# Mutating a nanobody against an Oscillospiraceae RNA-binding protein

The target is an RNA-binding protein from Oscillospiraceae, possibly a single domain of it: MELKGVVAKSAAGHDKDSFYLVVRDDGEFCYIADGRRRKLEKPKRKNKKHLKPTKTVVDVSSVKTDKQLRGILKAFNNSSEED

The starting binder is a nanobody, numbered sequentially along its chain: EVQLQASGGGLVQAGGSLRLSCAASGRTSNIRPIAWFRQAPGKEREFVTAIFLRSGIASYTDSVKGRFTISRDNAKNTVYLEMNSLKPEDTAVYYCATRLSPFPVISRDADFYEYWGQGTQVTVSS

A model of the two together, with the target as the first chain:
Amino acid sequence: MELKGVVAKSAAGHDKDSFYLVVRDDGEFCYIADGRRRKLEKPKRKNKKHLKPTKTVVDVSSVKTDKQLRGILKAFNNSSEED
Amino acid sequence: EVQLQASGGGLVQAGGSLRLSCAASGRTSNIRPIAWFRQAPGKEREFVTAIFLRSGIASYTDSVKGRFTISRDNAKNTVYLEMNSLKPEDTAVYYCATRLSPFPVISRDADFYEYWGQGTQVTVSS
């Protein structure tokens, strides 16, 4: 399943329970960013199995800055269990 | 204010083709996505496809991939849905929808969309 552009929740690791944009999908692995710890220029590689996709899709080609990405994800991360 | 007008529905034999149009008017400068949903009798609206107007990138539900193509004409503020190899299960009222947003975001959830066009009936006979 192609996940590029999908907003997904991480199910594993130090990133668990936070939301990310999938900026690249290599088949078995994805690259995720949130514009905070996982910046656009250095996205983290994650096994696709450890991502829980949402119904939300972002046009990755239109996301140029970490600030834009933080803005897009704000509703997801601020409404998550902690804040 | 944004108004959407869907058109181009009709009756077609299985295996046939139709082209739907969704024309946007009003304050169209903040439209980022246009999506198509469909609703068969007794069922909920279901996502069919959507397009990002600025990039032209599209997303499709699995049951229509390879048969349906969404496209845009930004000069006319119009989106087209070309439906090929139609099946009786494609029979539904087709709606187009949008949300005014500064972000290029789509959702498969109908509740995401703020503005809805009138539906256009597509009937596929066997």

All structures and binding changes described here are computer predictions, not laboratory measurements.

1. The starting design is the first template, the running best against which a mutant is judged. Phe52Tyr alters a CDR2 ring that rests against target Val57, Val58 and Asp59. The mutant's predicted affinity is lower than the template's. The complex cannot be modelled reliably, but a snug, partly nonpolar site may have no place for the added hydroxyl.

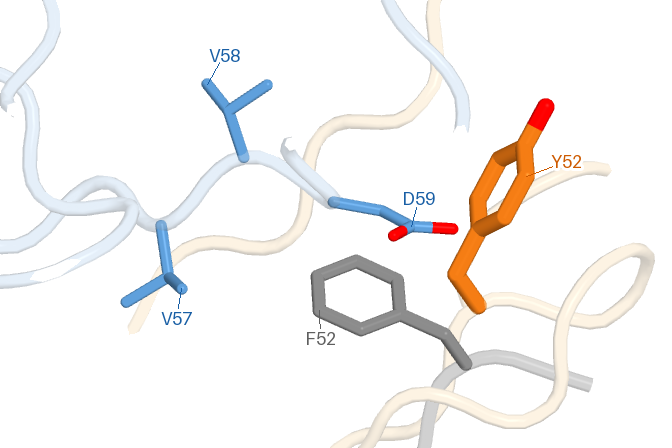
Phe52Tyr beside target Val57, Val58 and Asp59, with the old side chain in gray, the new one in orange and target residues in blue. Throughout, dashed lines are the polar contacts of just the one model drawn; the text goes by what most predictions agree on, which may be fewer bonds.

2. Pro104Met replaces a CDR3 proline that makes a backbone hydrogen bond with target Asp59 and touches both Asp59 and Ser62. The mutant is predicted to lose affinity. Its placement is uncertain; a long, nonpolar methionine may be a poor match for these polar neighbours.

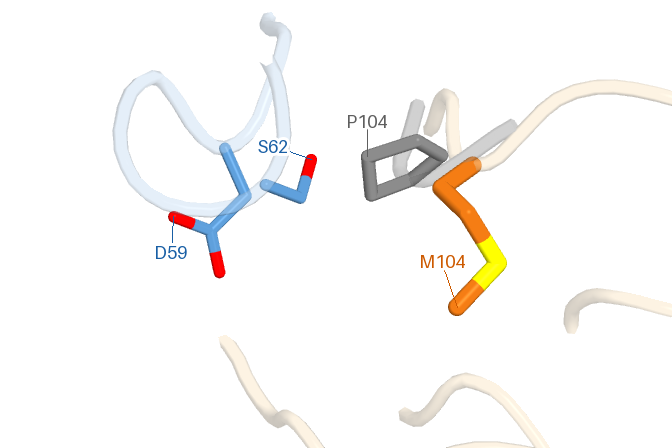
Pro104Met with target Asp59 and Ser62.

3. Ile57Lys/Phe103Tyr changes a CDR2 isoleucine that only grazes target Asp59 and a CDR3 ring lying against Gly71 and Ile72 in a target helix. Versus the template, this mutant is predicted to be the stronger binder, and it becomes the new template. Binder Lys57 forms a salt bridge with target Asp59 and a hydrogen bond to Ser61, while Tyr103 keeps the old ring's contacts. Pairing opposite charges is the likely benefit, although neither mutation is tested alone.

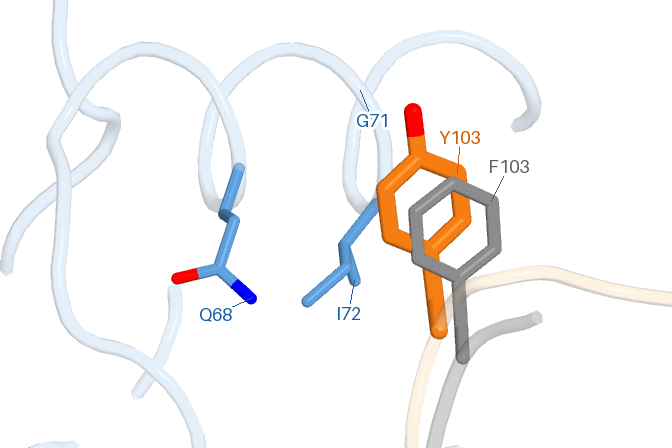
Phe103Tyr with target Gln68, Gly71 and Ile72.

4. Lys57His/Tyr103His/Ser107Tyr replaces both newly introduced residues, along with a CDR3 serine that brushes target Lys55 and Thr56. Modelled affinity seems far lower than the template's, and no dependable pose emerges. Histidine is shorter than lysine and mostly uncharged, so the salt bridge is probably lost. A more polar ring at 103 or extra bulk at 107 could also contribute.

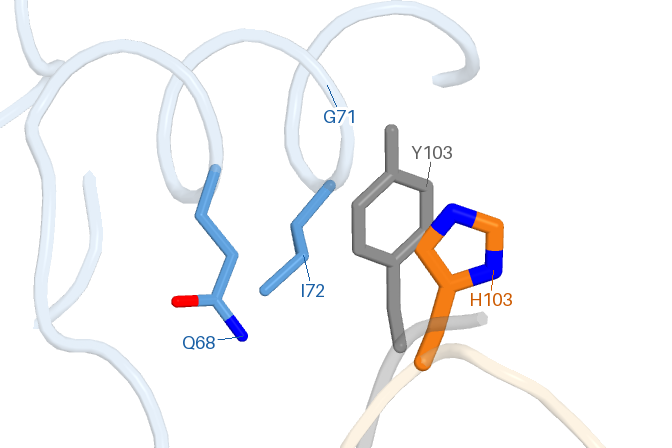
Tyr103His with target Gln68, Gly71 and Ile72.

5. Pro104Arg/Ser107Tyr puts large side chains in place of the proline by target Asp59 and Ser62 and the serine by target Lys55 and Thr56. The mutant loses a great deal of predicted affinity. There is no trustworthy structure to inspect, but crowding at either site could outweigh any attraction between the arginine and Asp59.

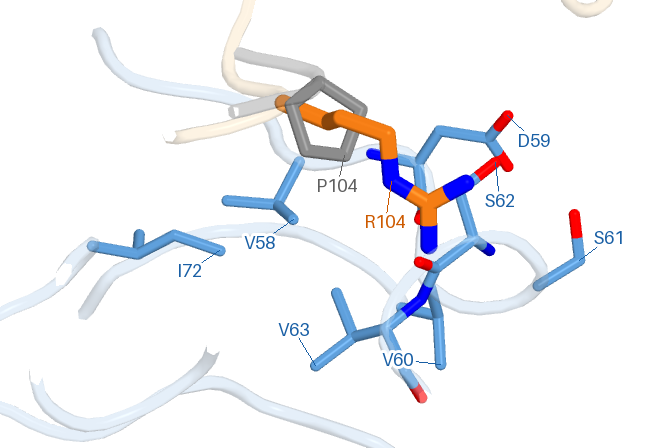
Pro104Arg, laid onto the template's pose, with nearby target residues including Asp59, Ser62 and Ile72.

6. Phe52Leu/Ser55Asp/Arg108Tyr changes the ring over target Val57 to Asp59, a CDR2 serine hydrogen-bonded to Asp59, and a CDR3 arginine that touches target Lys55 and bonds with it backbone to backbone. Versus the template, the mutant is expected to bind far more weakly. Its position on the target is unresolved. Binder Asp55 would plausibly repel target Asp59, and leucine offers less surface than phenylalanine, but the effects cannot be separated here.

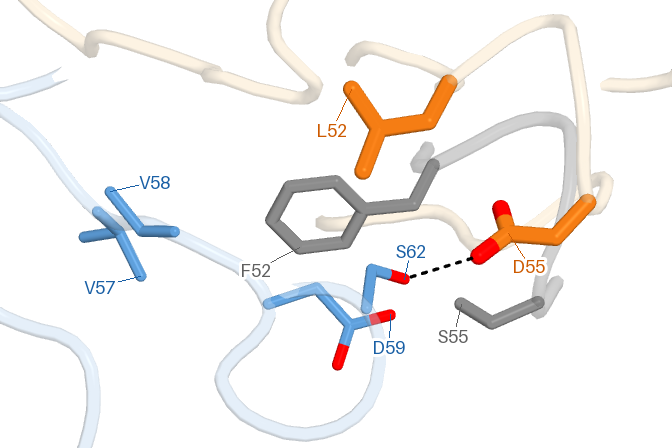
Phe52Leu/Ser55Asp with target Val57, Val58, Asp59 and Ser62.

7. Tyr103Val/Ile106Val shrinks two CDR3 side chains. Tyr103 covers target Gly71 and Ile72, while Ile106 leans on Val57 in a target strand and shares a backbone hydrogen bond with it. Computed affinity is much lower than the template's, with no convincing pose. Valine can make the same backbone bond, so lost nonpolar surface at one or both sites is the likelier cause.

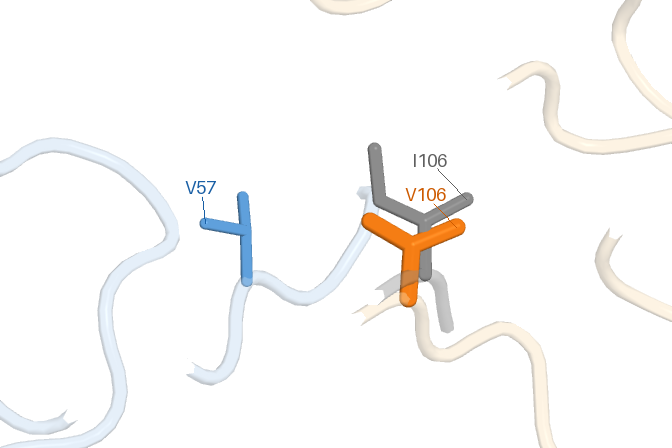
Ile106Val with target Val57.

8. Lys57Arg/Val105Met swaps the lysine bonded to target Asp59 and Ser61 and lengthens a CDR3 valine touching target Ile72. The mutant is predicted to keep about the same affinity, and the template stays. Binder Arg57 preserves the lysine's interactions, suggesting that either long, positive side chain serves. Met105 reaches target Thr56 and Val58 as well as Ile72, but binder Arg108 loses its packing against target Lys55, perhaps offsetting the added contact.

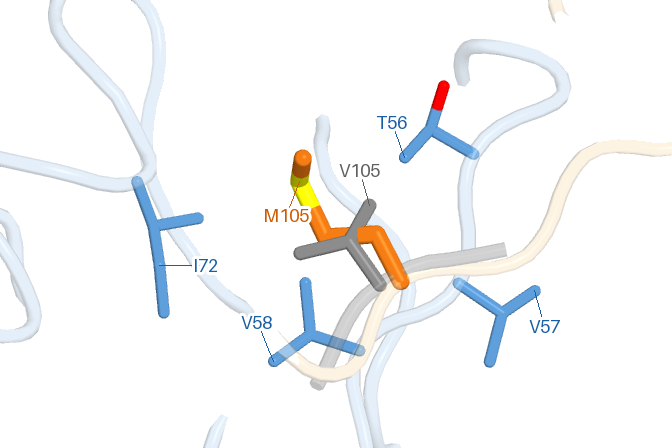
Val105Met with target Thr56, Val57, Val58 and Ile72.

9. Phe52Tyr/Tyr103Phe adds a hydroxyl to the ring on target Val57 to Asp59 and removes one from the ring on Gly71 and Ile72. Versus the template, this is predicted to be a much weaker binder, and it settles into no clear pose. Phe103 sat against the helix in the starting design, whereas Phe52Tyr was unfavorable alone, making Tyr52 the main suspect.

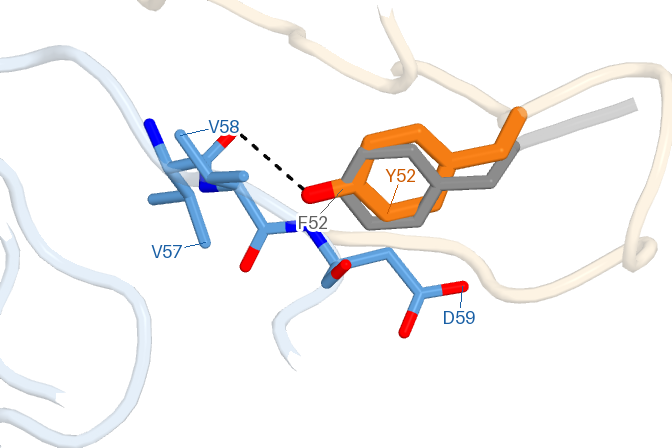
Phe52Tyr with target Val57, Val58 and Asp59.

10. Arg108Tyr, now alone, replaces the arginine that lies against target Lys55 and pairs with its backbone. Predicted affinity is higher than the template's, so the mutation is carried forward. Tyr108 keeps both interactions and also reaches target Val57. The ring probably helps by covering nonpolar surface while removing a positive charge beside the lysine. This points to Phe52Leu, Ser55Asp or both as the trouble in mutant 6.

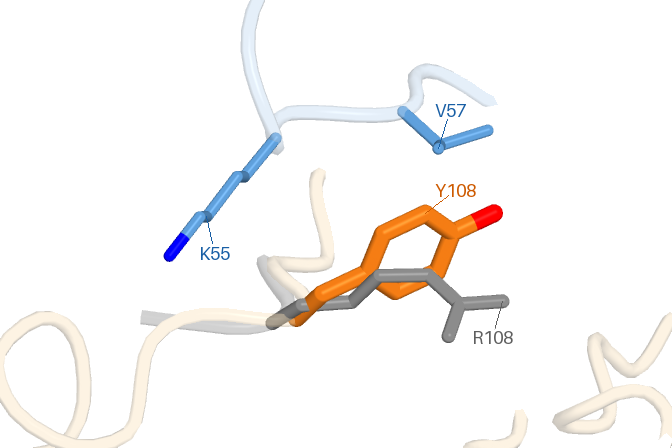
Arg108Tyr with target Lys55 and Val57.

11. Tyr103Phe/Ser107Ala/Tyr108Phe removes a hydroxyl at each site. The tyrosines contact the target's helix and its Lys55 and Val57, respectively, and Ser107 now hydrogen-bonds to the backbone of target Lys55. The mutant is computed to lose much of its affinity. No reliable arrangement is found. Alanine cannot make the serine's side-chain bond, which is a plausible cause, though the tyrosine hydroxyls may matter too.

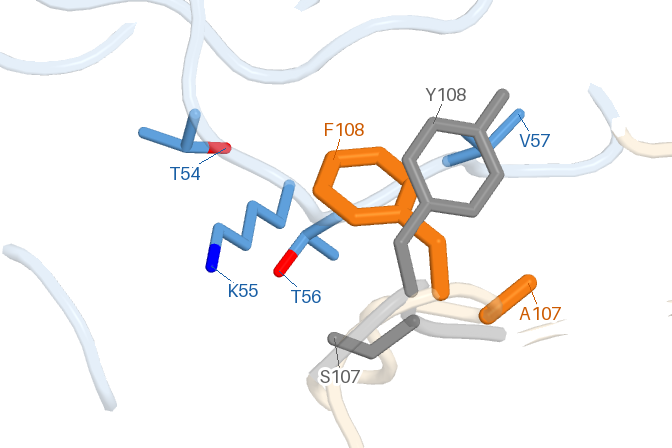
Ser107Ala/Tyr108Phe, laid onto the template's pose, with target Thr54, Lys55, Thr56 and Val57.

12. Ile106Phe/Tyr108Asp changes two residues that touch target Val57 and make backbone bonds with Val57 and Lys55, respectively. Versus the template, the mutant is modelled as a far weaker binder. Its pose is uncertain. Phenylalanine may be too bulky at 106, and aspartate gives up the ring's nonpolar contact, even though its charge complements target Lys55.

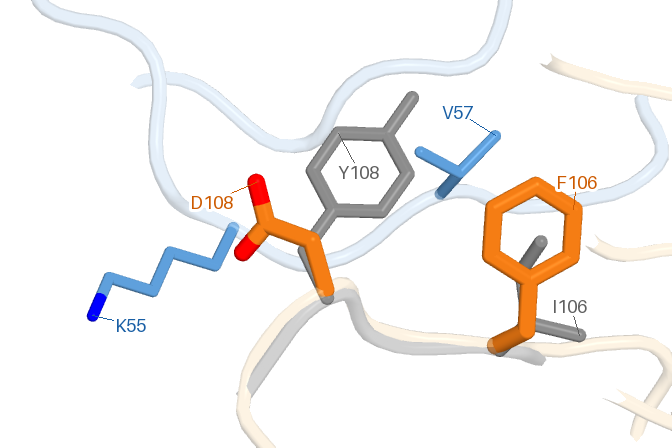
Ile106Phe/Tyr108Asp with target Lys55 and Val57.

13. Val105Ile adds a carbon to the side chain touching target Ile72. The mutant's predicted affinity falls below the template's. Ile105 still touches Ile72 and gains no new partner, so the contacts do not explain the drop. Size alone seems an unlikely reason, since methionine was accommodated in mutant 8.

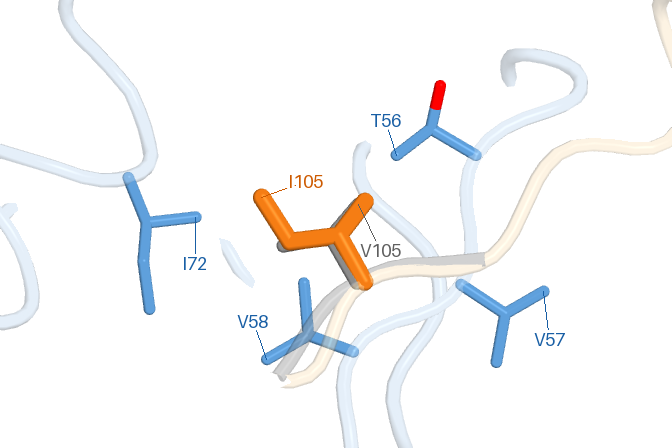
Val105Ile with target Thr56, Val57, Val58 and Ile72.

14. Phe52Tyr/Tyr103Asn/Pro104Gly alters the ring on the target strand, the ring on its helix, and the proline that touches target Ser62 and bonds to the backbone of Asp59. The mutant loses predicted affinity heavily and cannot be placed with confidence. Besides carrying the unfavorable Tyr52, it sheds aromatic surface at 103, and glycine may loosen the loop.

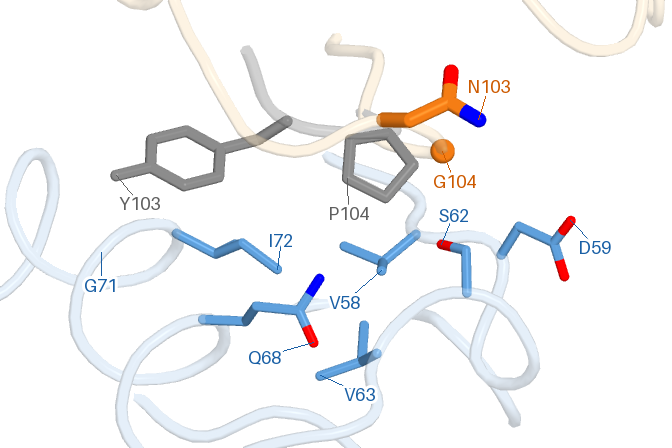
Tyr103Asn/Pro104Gly with nearby target residues including Asp59, Ser62, Gly71 and Ile72.

15. Ala58Gly trims a binder CDR2 residue that has no lasting contact with the target. Versus the template, the mutant is predicted to be about as good a binder, and it is not adopted. The glycine makes no steady contact either, so this methyl group appears to matter little.

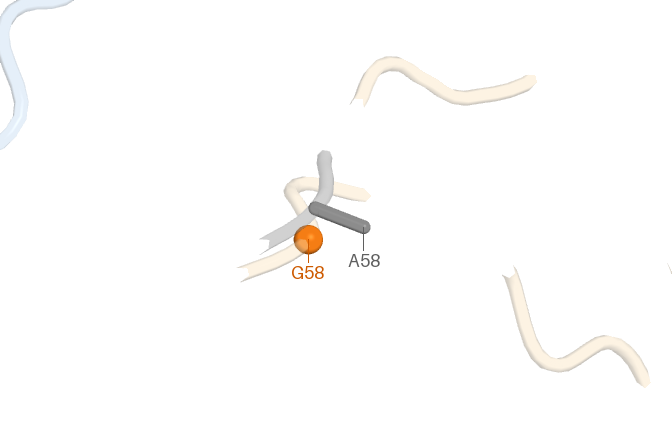
Ala58Gly, with no target residue near enough to draw.

16. Phe52Ala/Asp109Ala removes the ring against target Val57 to Asp59 and a CDR3 aspartate that rests on target Lys55. Expected affinity is far below the template's, and the modelling gives no firm pose. Alanine would leave a gap at 52, and losing a negative charge near the target lysine may add to the cost.

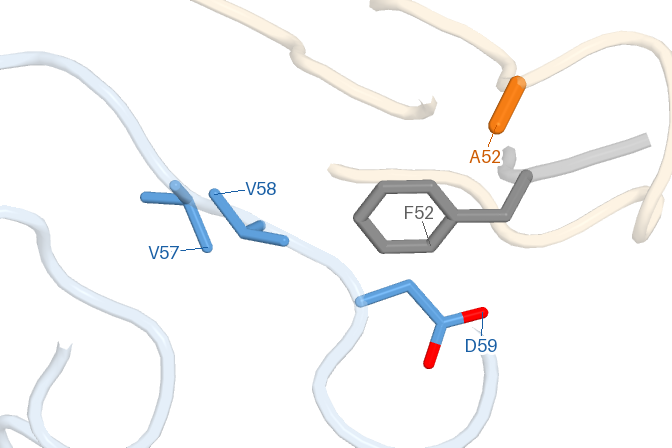
Phe52Ala with target Val57, Val58 and Asp59.

17. Pro33Ser/Pro104Asn replaces a CDR1 proline with no steady target contact and the CDR3 proline beside target Asp59 and Ser62. The mutant gains predicted affinity and becomes the template. Asn104 retains the backbone bond to Asp59 and the contact with Ser62, and adds a hydrogen bond to that serine, although binder Val105 slips off target Ile72. A compact polar side chain may suit this spot better than methionine, arginine or glycine. Ser33 still makes no regular contact, but could contribute indirectly.

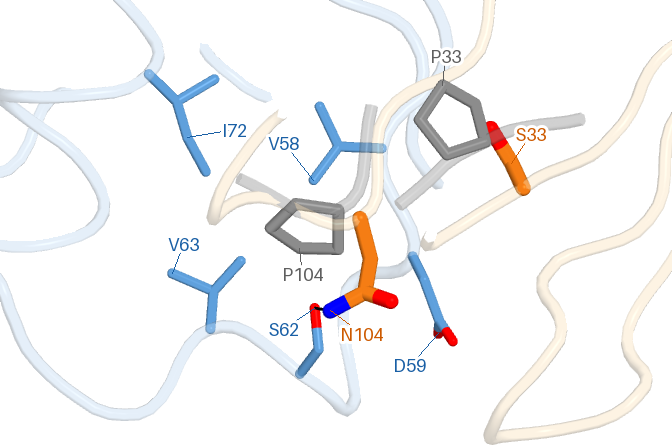
Pro33Ser/Pro104Asn, with target residues including Asp59, Ser62 and Ile72.

18. Arg54Glu/Pro102Gln/Val105Ile changes a CDR2 and a CDR3 residue that lack steady target contacts, plus the valine that now only skims target Thr56, Val57, Val58 and Ile72. Versus the template, the mutant is predicted to bind more strongly, and all three mutations are kept. Ile105 restores contact with Ile72, while Glu54 and Gln102 remain unengaged. Because Val105Ile was unfavorable in mutant 13, its value may depend on the altered loop, or the gain may come from the other mutations through charge or loop shape.

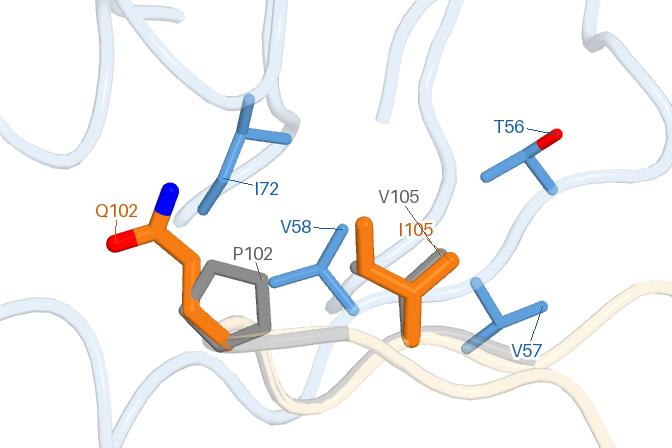
Pro102Gln/Val105Ile, with target Thr56, Val57, Val58 and Ile72.

Mutant 18 is the best design overall, with a confidently modelled interface and far stronger predicted binding than the start. It carries Pro33Ser/Arg54Glu/Ile57Lys/Pro102Gln/Phe103Tyr/Pro104Asn/Val105Ile/Arg108Tyr.

Its sequence is: EVQLQASGGGLVQAGGSLRLSCAASGRTSNIRSIAWFRQAPGKEREFVTAIFLESGKASYTDSVKGRFTISRDNAKNTVYLEMNSLKPEDTAVYYCATRLSQYNIISYDADFYEYWGQGTQVTVSS

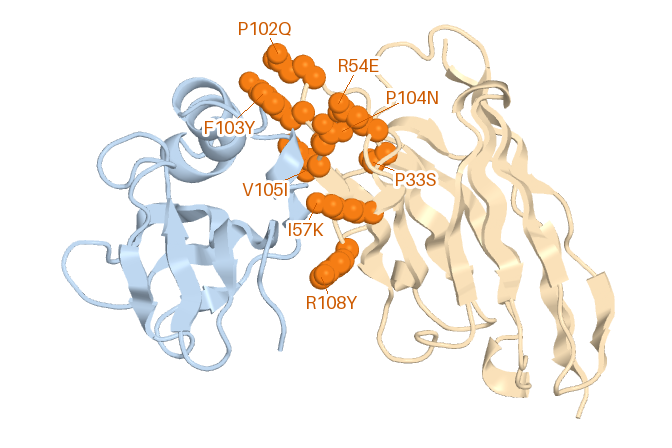
The final complex, with the target in pale blue, the binder in pale orange and side chains that differ from the start as orange spheres.

The predictions favor a binder whose CDR3 runs along the target from Lys55 to Asp59, held by backbone hydrogen bonds from binder positions 104, 106 and 108. The favored side chains there are a compact polar asparagine at 104 for target Ser62, isoleucine at 106 against target Val57, and tyrosine at 108 across target Lys55 and Val57. Binder Ser107 and Asp109 also engage Lys55 and seem worth keeping. The target's helix at Gly71 and Ile72 appears to prefer a phenylalanine or tyrosine ring at binder 103, with a nonpolar residue at 105 whose best shape may depend on the surrounding loop.

In CDR2, the predictions favor phenylalanine at 52 over the target strand, serine at 55 to hydrogen-bond with target Asp59, and lysine or arginine at 57 to form a salt bridge with it.

The clearest things to avoid are tyrosine at binder 52 and methionine at 104, each unfavorable alone. Evidence from combined mutations also argues, less firmly, against smaller residues at 52 or 103, negative charge at 55 or 108, histidine at 57, arginine or glycine at 104, resizing Ile106, and replacing Ser107.